# Shaping a minibinder against a bacterial ketosteroid isomerase homolog

A phenylalanine lies among leucines and an isoleucine on the strands of this target, a bacterial ketosteroid isomerase homolog, with a lysine and an arginine elsewhere in the site. The binder is a 93-residue helical miniprotein. Nothing here has been measured at the bench: all structures and binding outcomes are model predictions.

Target sequence: MRTANLVASALFSAWLLGTPLASAQVGKVEQQISVLSDEMIQANLKGDTSFYQKYYADDATIVHGNGKLFTKDQDIADLKSGSLKYESIDVREKAIRVYGDTAVVHLLLTFKGSLSGQPFGPINLRRTVVWVNQKGSWKVVAWQVTRAEGK

Starting binder: SSSESEEEKEQKAYILKQIKQLKKLVRDEIEKVKKNGDPDDPATKAEIKLLEEILEKLEELEEKVGDPDNPAKDLMKSLKDIVNLMVELMYFF

Modelled complex:
């Protein structure tokens, strides 16, 4: 009876300790991805290609709102072209889901900026970004946008 | 009135300059799509047609700038509408 109680207590305690640690690890990855997502938005806003050089996986695929598929190098070259400038990117919704070494970020974004000095926006887009931990580093392996409803 | 203030003339000159810059952007993109795309692919043809429609809108607006009966504020609104269309159709992020 006393031995059975100790075994049940040990299993119960291991379960409780294991559950908070697993939840804490997921929360830590969520926070890590949240910071990287915010940095990606700032790089987008500033036209800072160094972020994309570092954080795009070598085989990343990017689909812009016009449906074109870009490689890492093509997307970075497009950012350097410079006719479209972002003045604000408002993150209205951000949802992060973690599945082991993969994280999926869903964003609702509102863009304002200029095209050759002419203001544009507000324009609402939904973006999905897929992050994968590759050898201890989180990398963007894919992202895609589509038009959001005019909310 | 057909009489235009100096401020209105300056605004129309600015609008015309912007139209010319935007037309160059669209023409450059048409050439890029032609160079990089398969001319027999329906997606390539559709993209070129879309860009040509945008170019037509800019040309129509350019003609209106030369008409003193079109106020600069109305032309600026039309320019903004075309720019929003260009951003939505050409270079969404």
């Amino acid at each position: 009876m006393r031995t059975a109680n100790l075994v049940a207590s040990a299993l119960f305690s291991a379960w409780l300790l294991g559950t908070p640690l697993a939840s804490a690890q997921v929360g830590k990855v969520e926070q890590q991805i949240s910071v990287l997502s915010d940095e990606m938005i700032q790089a987008n806003l500033k036209g800072d290609t160094s972020f994309y050089q570092k954080y795009y996986a070598d085989d990343a695929t990017i689909v812009h709102g016009n449906g074109k598929l870009f490689t890492k190098d093509q997307d970075i070259a497009d950012l350097k072209s410079g006719s479209l400038k972002y003045e604000s990117i408002d993150v209205r919704e951000k949802a992060i889901r973690v599945y082991g070494d993969t994280a999926v970020v869903h964003l609702l974004l509102t863009f304002k900026g200029s095209l050759s000095g002419q203001p544009f926006g507000p324009i609402n887009l939904r973006r999905t970004v897929v992050w994968v931990n590759q050898k201890g580093s989180w990398k963007v392996v894919a992202w895609q946008v589509t038009r959001a409803e005019g909310k | 009135s057909s009489s235009e203030s100096e401020e209105e003339k300056e605004q129309k000159a600015y609008i015309l300059k912007q139209i010319k810059q935007l037309k160059k952007l669209v023409r450059d993109e048409i050439e890029k799509v032609k160079k990089n795309g398969d001319p027999d692919d329906p997606a390539t043809k559709a993209e070129i047609k879309l860009l040509e429609e945008i170019l037509e809108k800019l040309e129509e607006l350019e003609e209106k700038v030369g008409d003193p009966d079109n106020p600069a504020k109305d032309l600026m609104k039309s320019l903004k509408d075309i720019v929003n269309l260009m951003v939505e159709l050409m270079y969404f992020f």

Every edit is in the binder, and each mutant is built on and compared with the running best, initially the starting design.

## The nonpolar patch and its rim

What happens with Leu22Met + Asn84Ser? The modelled interface improves, and this mutant becomes the running best. On helix 1, flexible Met22 keeps leucine's contact with the target's Leu115 and also reaches Gln118. On helix 3, Ser84 preserves the hydrogen bond to the target's Gly121 backbone and adds packing against Ile123. These gains may outweigh contacts lost by binder Met86 and Phe92.

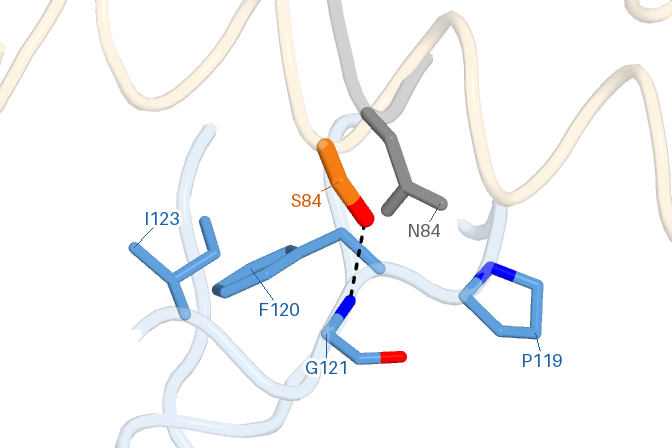
Asn84Ser near target Phe120, Gly121 and Ile123, with the old side chain gray, the new one orange and target residues blue. The close-ups each come from a single predicted structure, whose polar contacts are dashed; only those that persist from model to model count as bonds in the text.

How does Leu25Lys + Glu88Asn fare? It is predicted to bind far worse, with no reliable placement on the target. Binder Leu25 normally rests against target Leu115, while Glu88 forms a salt bridge with target Arg147. Adding charge beside a leucine and neutralizing an ion pair could both be costly.

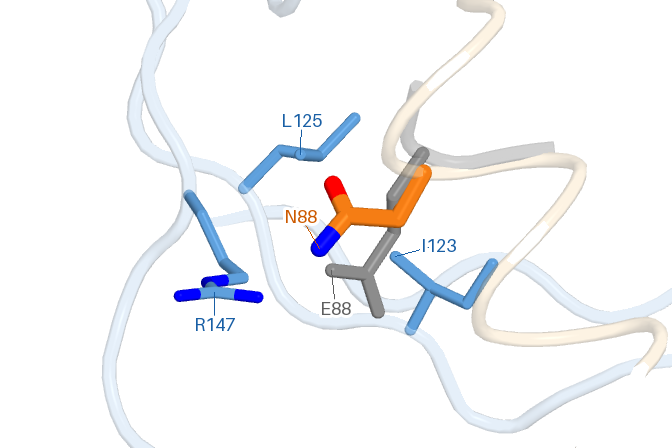
Glu88Asn with target Ile123, Leu125 and Arg147.

What about Leu79Asn + Phe93Tyr? This mutant greatly underperforms in silico, and its binding position is uncertain. In the running best, Leu79 on helix 3 lies against target Gln118, and the terminal Phe93 against target Asn66. Both edits add polarity, which may be unwelcome at either position.

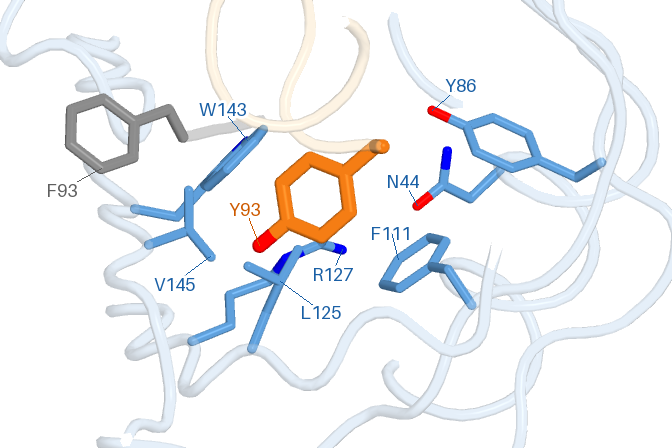
Phe93Tyr overlaid on the earlier design's pose, with target Tyr86, Phe111, Leu125 and Trp143.

What follows from Val83Ala + Glu88Ala? The modelled interface deteriorates. Binder Val83 fits against target Leu115 and Gln118, whereas alanine only grazes the surface. Ala88 gives up the salt bridge to target Arg147 and most packing on Ile123. Methyl groups seem too short to fill these spaces.

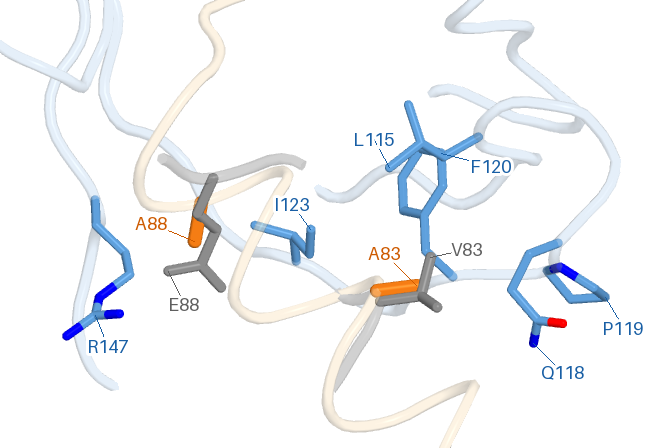
Val83Ala + Glu88Ala with target Leu115, Gln118, Ile123 and Arg147.

## The middle of helix 3 and the neighboring helices

Where does Glu47Gly + Val87Thr lead? Predicted binding is far worse, and no dependable arrangement emerges. Glycine removes helix 2's salt bridge to target Lys68 and may loosen that helix. Binder Val87 nestles among target Leu84, Leu115, Phe120 and Ile123, where threonine would offer a similar shape but an awkward hydroxyl.

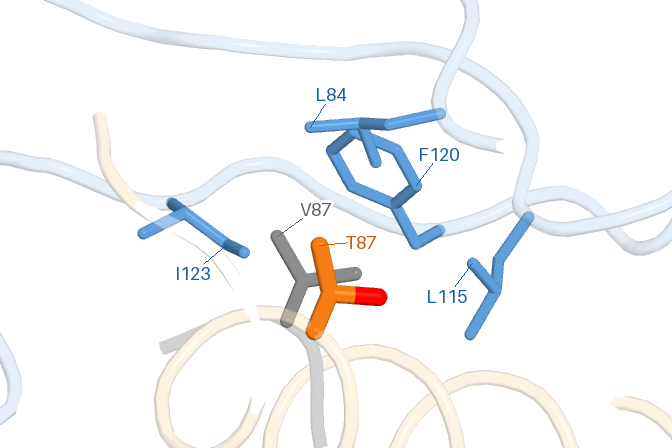
Val87Thr amid target Leu84, Leu115, Phe120 and Ile123.

And Gln18Ser + Val87Tyr? It underperforms in silico. Binder Ser18 hydrogen-bonds to target Gln118, which glutamine only brushed. Tyr87 gains a hydrogen bond to target Tyr86, yet both it and binder Met22 lose contact with target Leu115. The bulky ring may shift the binder off that leucine.

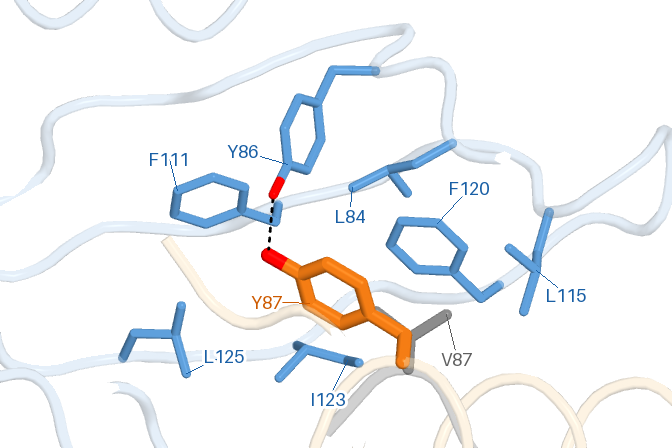
Val87Tyr with target Leu84, Tyr86, Leu115 and Phe120.

How does Met22Gln + Leu25Arg compare? The mutant is predicted to bind worse. Gln22 merely skims target Leu115 and Gln118, which methionine covers. Arg25 keeps leucine's contact with Leu115 and adds a hydrogen bond to target Ser116, apparently too little to offset a more polar helix face.

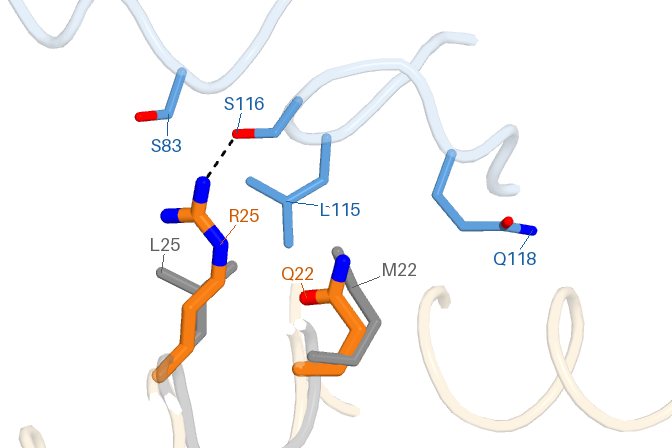
Met22Gln + Leu25Arg with target Leu115, Ser116 and Gln118.

What comes of Gln18Ser + Leu79Gln? The modelled interface deteriorates sharply, leaving the binder without a trustworthy position. Ser18 allowed a defined complex earlier, so suspicion falls on replacing Leu79, which leans on target Gln118.

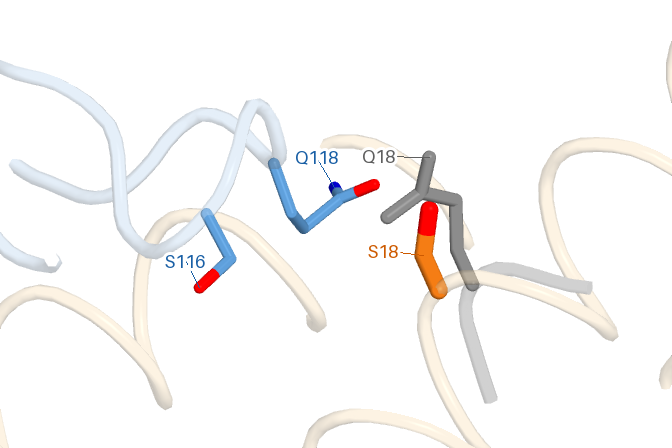
Gln18Ser overlaid on the earlier design's pose, with target Ser116 and Gln118.

What does Gln21Glu + Leu79Glu do? It is predicted to bind far worse, again with no convincing placement. Binder Gln21 has only a glancing contact with target Ser116. Every polar replacement of Leu79 accompanies this outcome, suggesting that its nonpolar bulk supports the contact with target Gln118 or the binder's own fold, though none is tested alone.

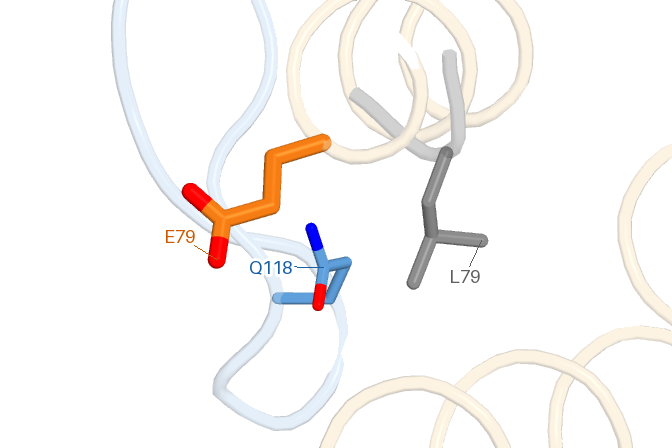
Leu79Glu overlaid on the earlier design's pose, with target Gln118.

## Helix 3 and the tail, from target Pro119 to Arg147

How does Lys80Tyr + Glu88Ala turn out? The modelled interface deteriorates. Tyr80 retains lysine's packing on target Pro119 and Phe120 and its hydrogen bond to the Gly121 backbone. Ala88 still touches target Ile123 but leaves Arg147, and binder Tyr91 loses target Leu84. The shortened side chain at 88 is the likelier cost.

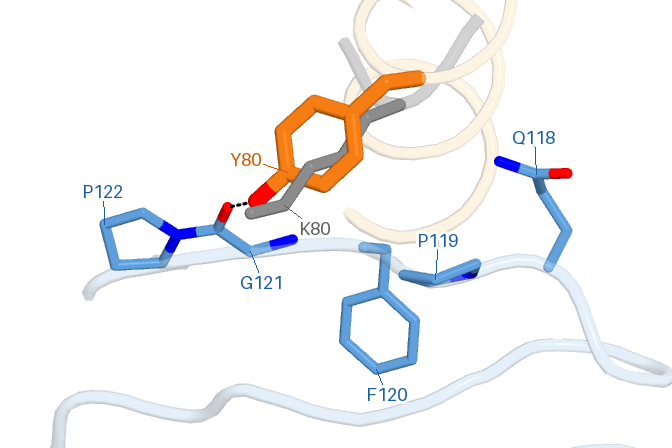
Lys80Tyr with target Pro119, Phe120 and Gly121.

What happens with Lys80Val + Leu85Glu? It outperforms in silico and becomes the running best. Val80 stays against target Pro119 and Phe120 but drops the Gly121 hydrogen bond. Glu85 makes no lasting contact, while leucine only brushed target Arg147. The contacts do not explain the gain.

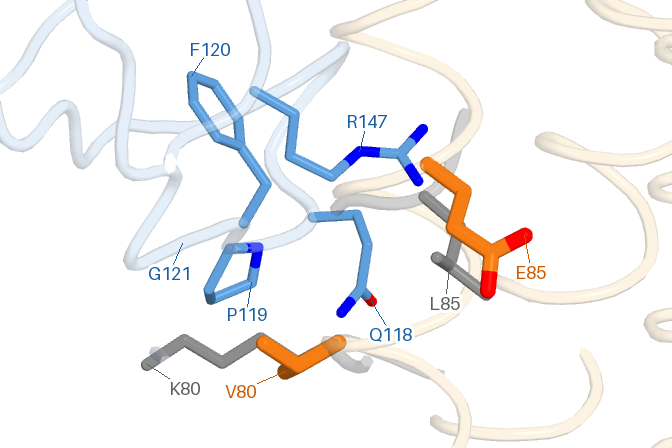
Lys80Val + Leu85Glu with target Pro119, Phe120 and Arg147.

What about Glu88Ile + Leu89Asn? Predicted binding improves, and both edits are kept. Ile88 trades the salt bridge for packing on target Ile123 and Arg147, so position 88 may need reach more than charge. Where Leu89 scarcely met target Asn66, Asn89 hydrogen-bonds to it through the binder's backbone. Binder Gln18 also gains a hydrogen bond to target Gln118.

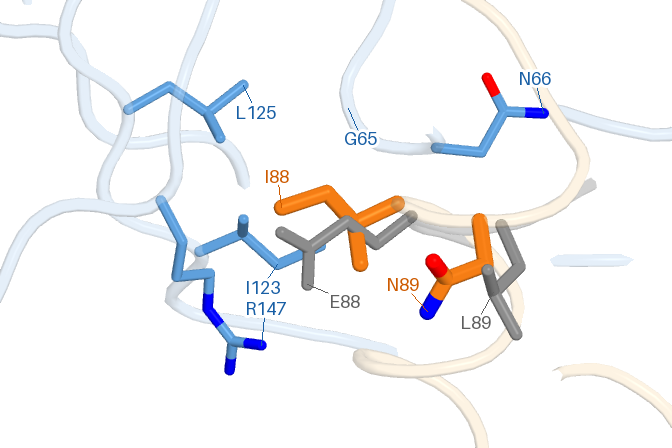
Glu88Ile + Leu89Asn with target Asn66, Ile123 and Arg147.

Where does Asn89Arg + Phe93Ile lead? The modelled interface improves, giving a new running best. Arg89 keeps the backbone bond to target Asn66. Phe93 had contacted target Tyr86, Phe111, Leu125 and Arg127; Ile93 instead packs on Ile123 and Leu125 and forms a backbone-to-backbone hydrogen bond with Gly65. Binder Glu85 now pairs with target Arg147. The repositioned tail and this salt bridge may both help.

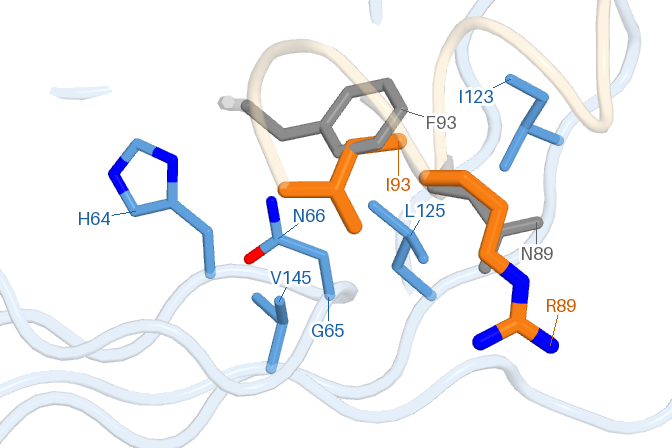
Asn89Arg + Phe93Ile, with the old binder overlaid on the new pose, near target Gly65, Asn66, Ile123 and Leu125.

## Helix 1 and the flanking charges

How does Met22Phe + Glu47Asn fare? It underperforms by a wide margin in silico. Phe22 touches target Leu115 and Gln118 as methionine does, but neutral Asn47 loses the salt bridge to target Lys68. Binder Leu25, Leu79 and Arg89 also lose contacts. A rigid ring, a missing charge or both may unseat the binder.

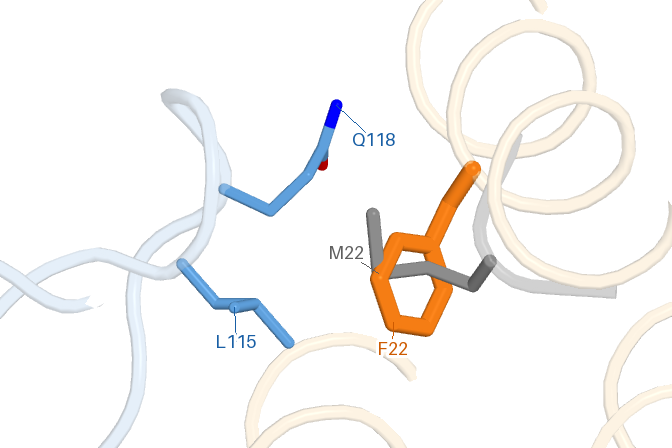
Met22Phe with target Leu115 and Gln118.

What follows from Leu25Val + Glu85Tyr? It is predicted to bind far worse. Shorter Val25 leaves target Leu115 and only grazes Ser116, while Tyr85 forfeits the salt bridge to target Arg147. Binder Leu79 also slips off target Gln118. New packing by binder Met86 and Ile93 apparently cannot compensate.

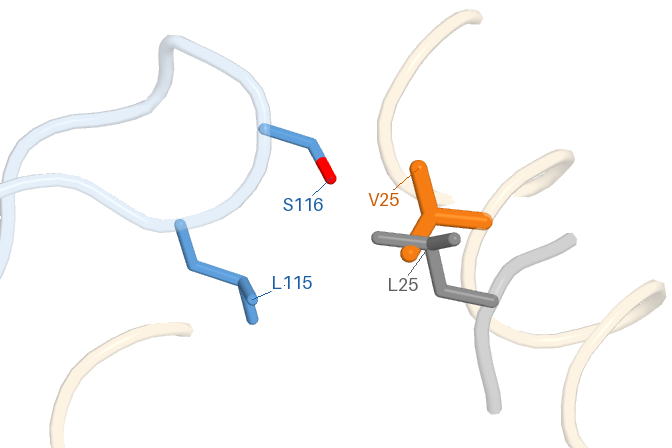
Leu25Val with target Leu115 and Ser116.

## The whole interface

The overall best carries Leu22Met + Lys80Val + Asn84Ser + Leu85Glu + Glu88Ile + Leu89Arg + Phe93Ile. It is predicted to bind far better than the start, with a confidently modelled interface.

Final binder: SSSESEEEKEQKAYILKQIKQMKKLVRDEIEKVKKNGDPDDPATKAEIKLLEEILEKLEELEEKVGDPDNPAKDLMKSLVDIVSEMVIRMYFI

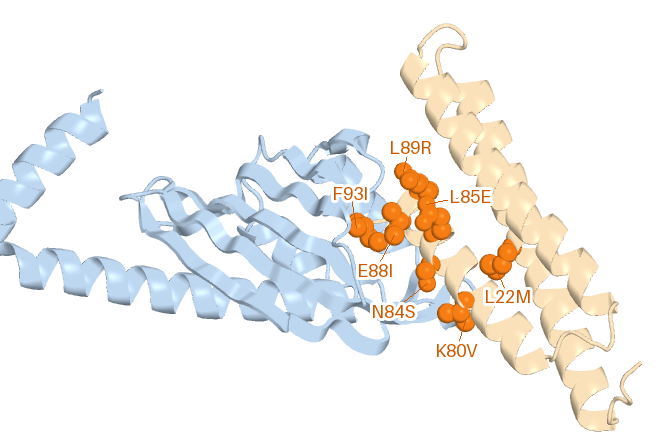
The final complex, with the target pale blue, the binder pale orange and side chains that differ from the start as orange spheres.

Because edits come in pairs, individual preferences remain inferences. The predictions favor nonpolar side chains of fitting size: binder Met22, Leu25, Leu79 and Val83 around target Leu115 and Gln118, Val80 on Pro119 and Phe120, and compact Val87 at the center. Isoleucines at binder positions 88 and 93 cover target Ile123.

At the edges, they favor small, polar Ser84 beside target Gly121, backbone hydrogen bonds to target Gly65 and Asn66, and binder glutamates at 47 and 85 facing target Lys68 and Arg147. They argue against polar residues at binder positions 22, 25, 79 and 87, aromatic rings at 22 and 87, shortening 25, 83 or 88, and removing either flanking glutamate.